# Exploring a nanobody interface with a Rho-binding antiterminator

Our target was the Rho-binding antiterminator from Leptolyngbyaceae.

Target sequence: MSDYTPVSCGLQDKLEAIATLHRTAKITYQSDTDGTATTESKVVDIYASNGADYCKLGNGTIIRLDKLETIHAGGEQIL

Starting nanobody, numbered sequentially rather than by an antibody scheme: EVQLQASGGGFVQPGGSLRLSCAASGATSSLYTAGWFRQAPGKEREFVSAISRSGGHYHYYADSVKGRFTISRDNSKNTVYLQMNSLRAEDTATYYCAWSSRFRLSPDAAYWGQGTQVTVSS

Predicted structure:
Amino acid sequence: MSDYTPVSCGLQDKLEAIATLHRTAKITYQSDTDGTATTESKVVDIYASNGADYCKLGNGTIIRLDKLETIHAGGEQIL
Amino acid sequence: EVQLQASGGGFVQPGGSLRLSCAASGATSSLYTAGWFRQAPGKEREFVSAISRSGGHYHYYADSVKGRFTISRDNSKNTVYLQMNSLRAEDTATYYCAWSSRFRLSPDAAYWGQGTQVTVSS
């Protein structure tokens, strides 16, 4: 918990846009169990919990925002 | 755990302005989106406006208030504001602030304030 540093408002804004527009994104992130992981899904929610921020994907994956590495949507690199 | 204090209501003539504030205290690190609802006597509570933590894309208004109301927030004070301009008699209502841990603000998943009365009358 104490190792979380909030991500930029710019990244939060981009995730909110993906969720609002119902876009599918290809996301690479640091997994707790598998090292770098890649998934392709919609972002269905963004939320704060216990001092950290998370995104929830349509496939059920939950990623703490500081673990995101790359995000692509529509062929465009978002992160 | 989260306490909400709304203020800024009052009496105003048509065409006038008021600014509402709603401060959250307590376990505020779990808050993301803030907004306002209103309820006139004998009517159901209706959505007015919402703003996400980032304040960028999720910055939304009900059609009846677009162009007249502006929502904003100060994250350092955990406070959301509603600037209400060009007020009309139909804006008369109790205004409720709401805060949620989630990006999407829904009545079911929100902390609610006590409400503040806004009365627009000539």
């Amino acid at each position: 918990m104490s190792d979380y540093t909030p991500v930029s408002c710019g990244l939060q804004d981009k995730l909110e846009a993906i969720a609002t527009l119902h876009r599918t994104a290809k996301i690479t992130y640091q997994s707790d169990t598998d090292g770098t992981a890649t998934t392709e899904s919609k972002v269905v929610d963004i939320y704060a919990s216990n001092g950290a921020d998370y995104c929830k994907l349509g496939n059920g994956t939950i990623i703490r925002l500081d673990k995101l590495e790359t995000i692509h949507a529509g062929g465009e690199q978002i992160l | 755990e989260v306490q909400l204090q709304a203020s800024g209501g009052g009496f105003v003539q048509p065409g006038g302005s008021l600014r509402l504030s709603c401060a959250a205290s307590g376990a505020t690190s779990s808050l993301y989106t803030a907004g306002w609802f209103r309820q006139a006597p004998g009517k159901e509570r209706e959505f007015v406006s919402a703003i996400s933590r980032s304040g960028g894309h999720y910055h939304y208004y009900a059609d009846s208030v677009k162009g007249r109301f502006t929502i904003s927030r100060d994250n350092s004070k955990n406070t959301v504001y509603l600037q209400m301009n060009s007020l009309r008699a139909e804006d008369t209502a109790t205004y409720y602030c709401a805060w949620s841990s989630r990006f999407r603000l829904s009545p079911d998943a929100a902390y609610w304030g006590q409400g503040t009365q806004v009365t627009v009358s000539s």

Every structure and outcome here was computed rather than measured, with effects on binding judged from models of the complex.

## 1. F103E

Let's begin in the binder's CDR3, where F103E was predicted to impair binding. The phenylalanine had rested against target E16 and I46, while its backbone hydrogen-bonded to target D45 and I46. With glutamate, the nanobody could not be placed reliably. Presumably a negative charge was a poor replacement for a nonpolar ring in such acidic surroundings. The starting design remained our template, meaning the best design so far.

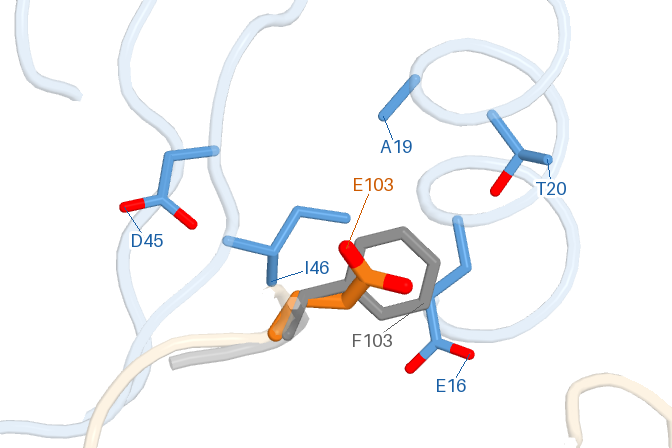
F103E near target E16, D45 and I46, with the old side chain gray, the new one orange and target residues blue. In every panel, a dashed line is a polar contact in that particular model; the text follows the consensus of the predictions, so the two can differ.

## 2. L31F and Y32K

In CDR1, L31F with Y32K ranked worse than the template. Binder L31 had only grazed target A48, but Y32 had hydrogen-bonded to target Q12 and E16 and lain against E16, I46 and Y47. The mutant's binding position was uncertain. We might suspect the lost tyrosine, since lysine lacks its broad ring, but the pair did not isolate it.

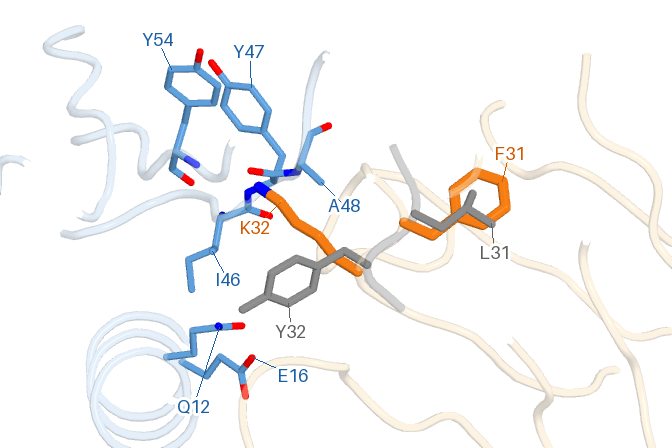
L31F and Y32K, laid onto the template's pose, near target Q12, E16, I46, Y47 and A48.

## 3. S30N and R104Y

Predicted binding was reduced by S30N with R104Y. Binder S30 had brushed target A48, S49 and N50, and binder R104 had hydrogen-bonded to the backbone of target A19. Tyrosine may have been unable to reproduce that bond, though without a trustworthy model of the mutant complex, either substitution could have been responsible.

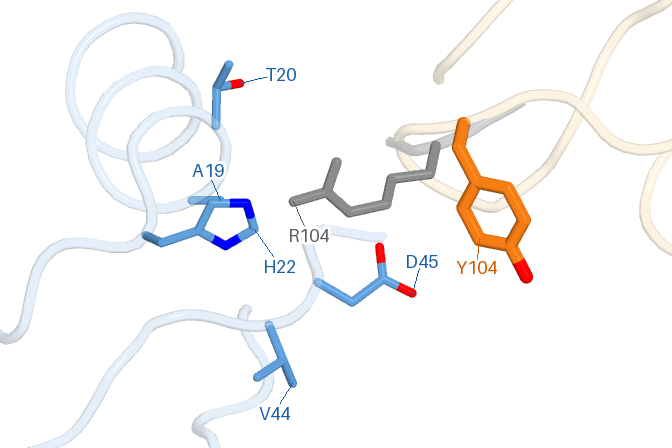
R104Y, laid onto the template's pose, near target A19, T20 and H22.

## 4. H57K and R102I

The mutant carrying H57K and R102I was expected to be a weaker binder. In CDR2, H57 had hydrogen-bonded to target D13. In CDR3, R102 had formed a salt bridge with target D45 and leaned on target Y47. No dependable arrangement emerged for the mutant. Isoleucine's side chain offers aspartate no polar partner, which was one possible explanation.

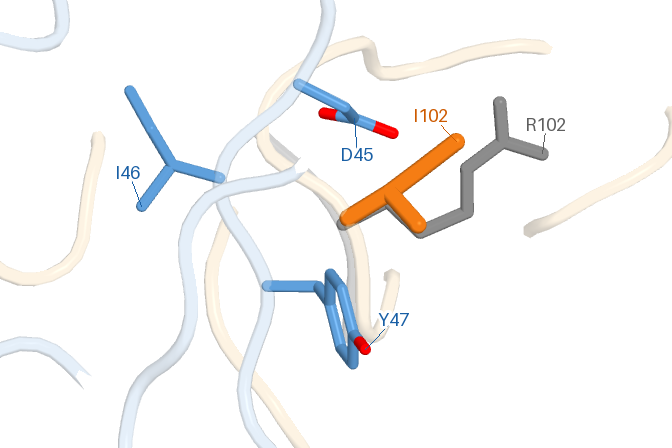
R102I beside target D45, I46 and Y47.

## 5. S52N

S52N, a single substitution in CDR2, was predicted to be harmful. The serine had hydrogen-bonded to E16 on the target's helix. Asparagine can donate hydrogen bonds too, yet the modelled complex became uncertain. A reasonable inference is that the short reach of serine's hydroxyl mattered here. We still had the starting design as our template.

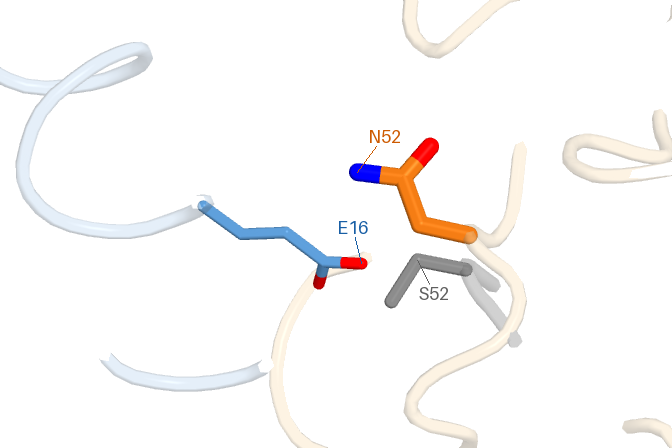
S52N beside target E16.

## 6. S29R and R102H

S29R with R102H ranked far better. Binder S29 had only skimmed target A48 and G51, whereas arginine hydrogen-bonded to the G51 backbone. At binder position 102, histidine exchanged the salt bridge to target D45 for a hydrogen bond and nestled against both D45 and Y47.

Notice that a design could give up a salt bridge and still come out ahead. The new loop contact, the compact ring or both may have helped. Both substitutions entered the template.

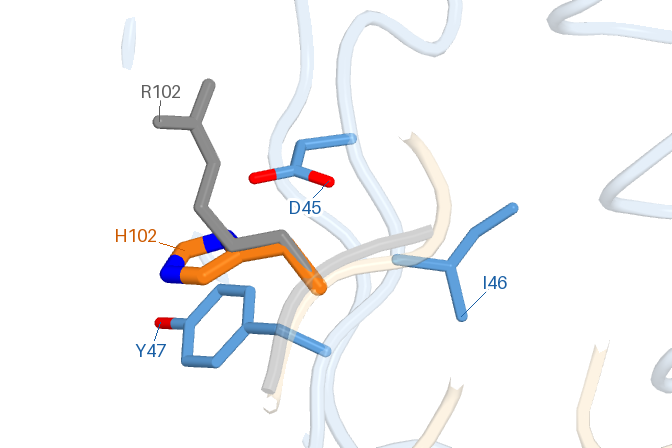
R102H beside target D45, I46 and Y47.

## 7. Y32Q and Y58D

Together, Y32Q and Y58D were predicted to impair binding severely. Binder Y32 had spanned target E16, I46 and Y47, while binder Y58 had lain along target D13, E16 and A17 and hydrogen-bonded to the A17 backbone. The mutant had no reliable placement. It removed both rings and put an acid near an acidic helix, and any of those changes could have been costly.

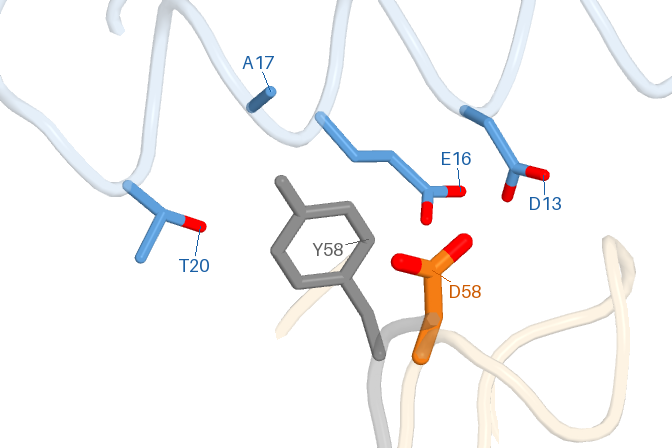
Y58D, laid onto the template's pose, near target D13, E16, A17 and T20.

## 8. R53K

R53K, in CDR2, was predicted to improve binding. Binder R53 had formed a salt bridge with target D53, which happens to share its number. Lysine kept the bridge and also settled against that aspartate, suggesting that the slimmer cation fitted more closely. Elsewhere, binder S30 gained a hydrogen bond to the target N50 backbone, while binder S54 lost one to target D13. This mutant became the template.

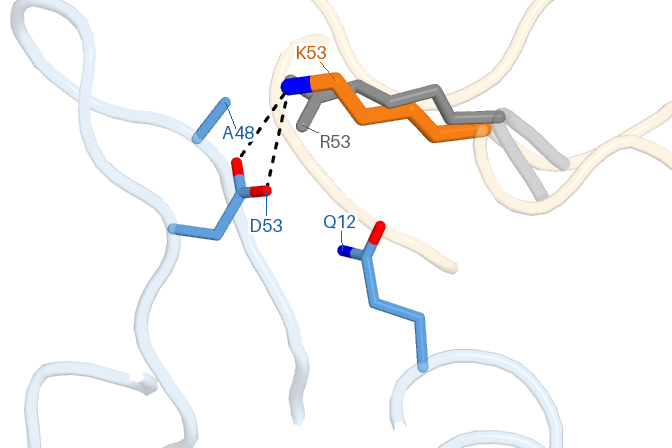
R53K near target Q12, A48 and D53.

## 9. S30G and S54T

With S30G and S54T, predicted binding was essentially unchanged. Glycine gave up the bond to the target N50 backbone. Binder S54 had touched target Q12 and D13 and hydrogen-bonded to E16; threonine stayed against Q12 and bonded to D13 instead. Either the lost contacts mattered little or the changes offset each other. Neither substitution was kept.

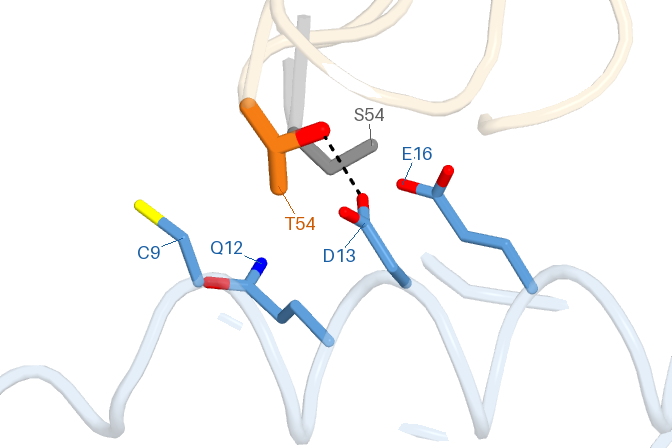
S54T near target C9, Q12, D13 and E16.

## 10. K53R and S101R

The combination of K53R and S101R ranked worse. Restoring arginine at binder position 53 preserved the salt bridge to target D53 but lost the close fit, although binder S54 regained its bond to target D13. Binder R101 kept serine's main-chain hydrogen bond with target A48. This agreed with the earlier preference for lysine, though S101R may also have contributed.

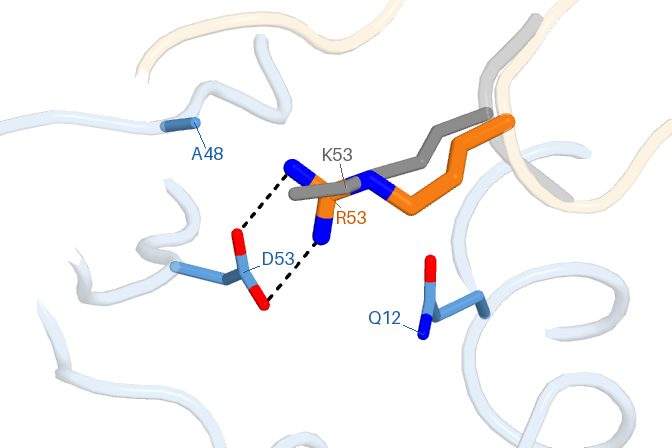
K53R near target Q12, A48 and D53.

## 11. S30N and S54Y

S30N with S54Y was predicted to be harmless, but no advance. Asparagine maintained the bond to the target N50 backbone. The new tyrosine lay against target C9 and Q12 and hydrogen-bonded to target D53 in place of E16. Binder R29 gained a bond to the target N50 backbone, and binder Y58 traded contact with target T20 for D13. Position 54 apparently had room for a ring, but the template stayed as it was.

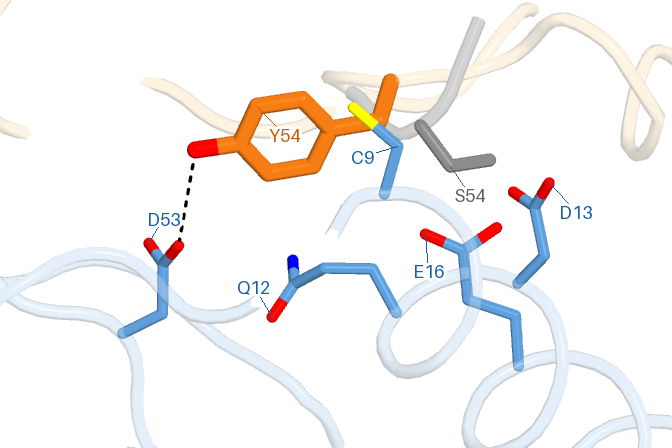
S54Y near target C9, Q12, E16 and D53.

## 12. S52K

S52K was expected to make a much weaker binder. You might have thought lysine would welcome target E16, but in the model it merely pressed against the glutamate, losing serine's hydrogen bond and forming no salt bridge. Binder H102 also lost its snug contact with target D45, though the binder's F103 backbone gained a bond there. As with asparagine, a larger side chain seemed unable to match serine's geometry.

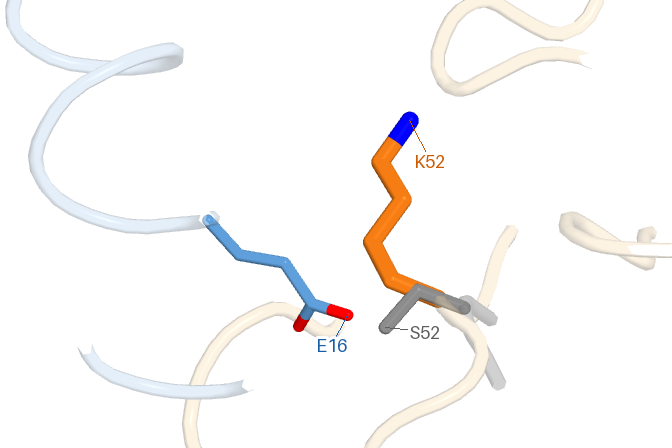
S52K beside target E16.

## 13. Y32T

Predicted binding was sharply reduced by Y32T. The tyrosine had hydrogen-bonded to target E16 and stretched from that helix residue to I46, Y47 and A48 on the target's strand. With threonine, no convincing complex was found. This time the position was changed alone, and it suggested that a hydroxyl was not enough without the ring's reach and surface.

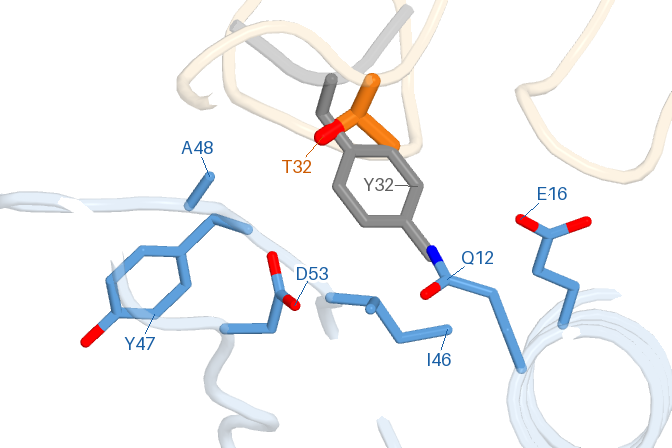
Y32T near target E16, I46, Y47 and A48.

## 14. F103M

F103M ranked about level with the template. Methionine preserved the contacts with target E16 and I46, including the main-chain bond to I46, and also reached target A19. So an aromatic ring appeared dispensable here, provided the side chain stayed nonpolar. The template retained phenylalanine.

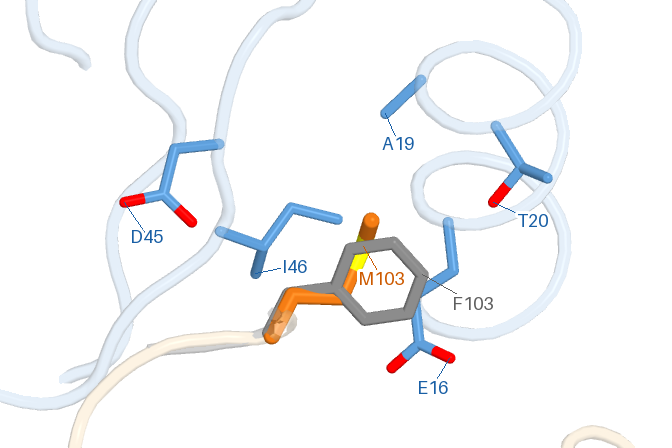
F103M near target E16, A19 and I46.

## 15. S52D and S54T

Pairing S52D with S54T was predicted to be harmful. Aspartate replaced serine's hydrogen bond to target E16 with a negative charge close to both D13 and E16. Threonine touched target C9 and Q12 without a hydrogen bond. New bonds from binder R29 and Y58 to the target backbone did not compensate. Since S54T had been tolerated in another pairing, charge repulsion was the likelier cause.

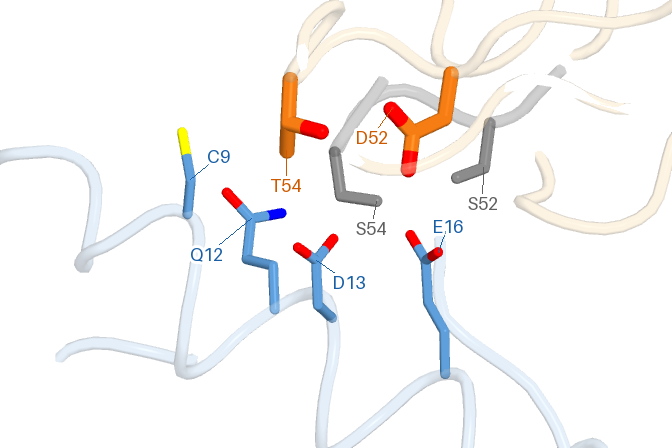
S52D and S54T near target C9, Q12, D13 and E16.

## 16. S54N and F103L

The mutant with S54N and F103L was expected to be a stronger binder. Asparagine gave up serine's bond to target E16, but hydrogen-bonded to target D13 and the C9 backbone while sitting against C9 and Q12. Leucine retained phenylalanine's contacts with target E16 and I46. Binder R29 also gained close contact with target N50 and a bond to its backbone.

The amide's new bonds offered a plausible explanation, although leucine's share could not be separated. Both substitutions were carried forward.

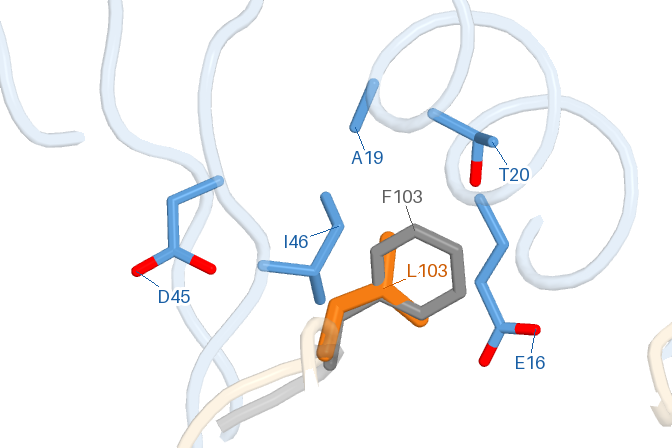
F103L near target E16, A19 and I46.

## 17. S101M

S101M left predicted binding about the same. The main-chain bond to target A48 persisted, as it had with arginine, and methionine added contact with target Y47. Binder L103 and R104 picked up target A19 and H22, respectively, but binder H57 lost its bond to target D13 and binder H102 lost contact with Y47. Gains and losses perhaps cancelled, and the template kept serine.

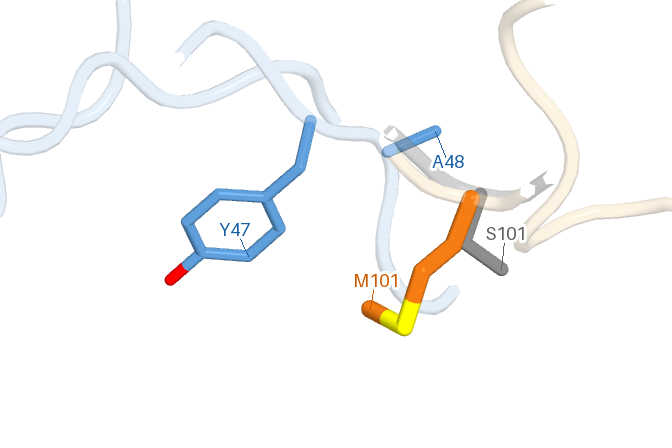
S101M beside target Y47 and A48.

## 18. S30M and H102K

S30M with H102K ranked far worse. Binder S30 had bonded to the target N50 backbone, and binder H102 had bonded to target D45 while resting on D45 and Y47. The mutant could not be positioned with confidence. Because position 30 had tolerated glycine in an earlier pair, losing the histidine was a natural suspect, but methionine's bulk could also have interfered.

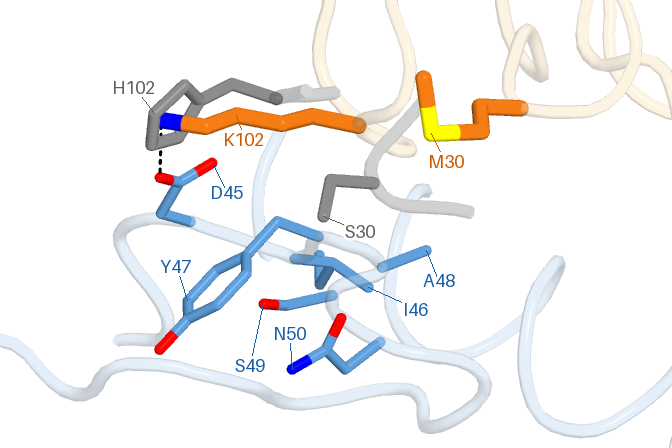
S30M and H102K near target D45, Y47 and N50.

## 19. R29A and K53R

R29A with K53R was predicted to impair binding greatly. Binder R29 had hydrogen-bonded to the backbone of target N50 and G51, whereas alanine made only glancing contact with A48 and G51. Binder R53 again kept the salt bridge without lysine's close fit. Binder Y32 also lost contact with target A48 and D53, and binder N54 with target Q12. Both substitutions may have loosened the interface, and neither was kept.

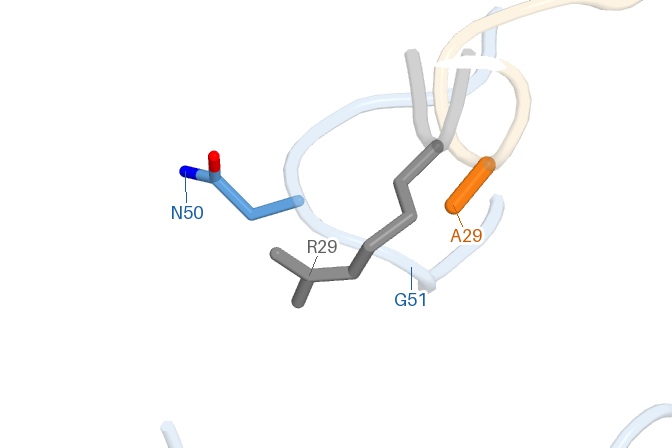
R29A beside target N50 and G51.

## What the predictions favored

That brings us to the best design, mutant 16, which carried S29R, R53K, S54N, R102H and F103L. It ranked far better than the start, and its interface was modelled with confidence.

Final sequence: EVQLQASGGGFVQPGGSLRLSCAASGATRSLYTAGWFRQAPGKEREFVSAISKNGGHYHYYADSVKGRFTISRDNSKNTVYLQMNSLRAEDTATYYCAWSSHLRLSPDAAYWGQGTQVTVSS

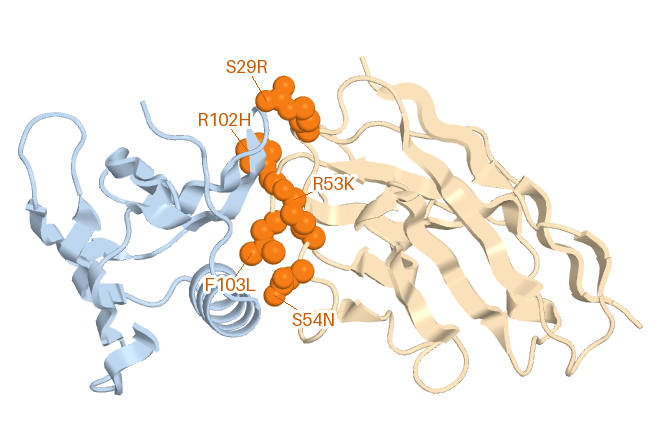
The whole final complex, with the target pale blue, the binder pale orange and side chains that differ from the start as orange spheres.

So what did this target want from a binder? Along its acidic helix, the predictions favored hydrogen-bonding partners: a small serine at binder position 52 for target E16, with binder N54 and H57 serving target D13. Binder Y58 lay along that helix, Y32 linked it to the target's strand, and lysine was preferred to arginine at binder position 53, opposite target D53.

Along the strand, binder positions 101 and 103 supplied backbone bonds to target A48 and I46. The models favored a nonpolar side chain at 103, and histidine at 102 in combination with arginine at 29, which held the target's N50–G51 loop. Binder positions 30, 54 and 101 allowed some variety.

The predictions argued against enlarging binder S52, replacing the ring of Y32, or putting acidic side chains at 52, 103 and possibly 58. They favored close fit as well as suitable charge, since even beside a target glutamate, adding a lysine could be harmful.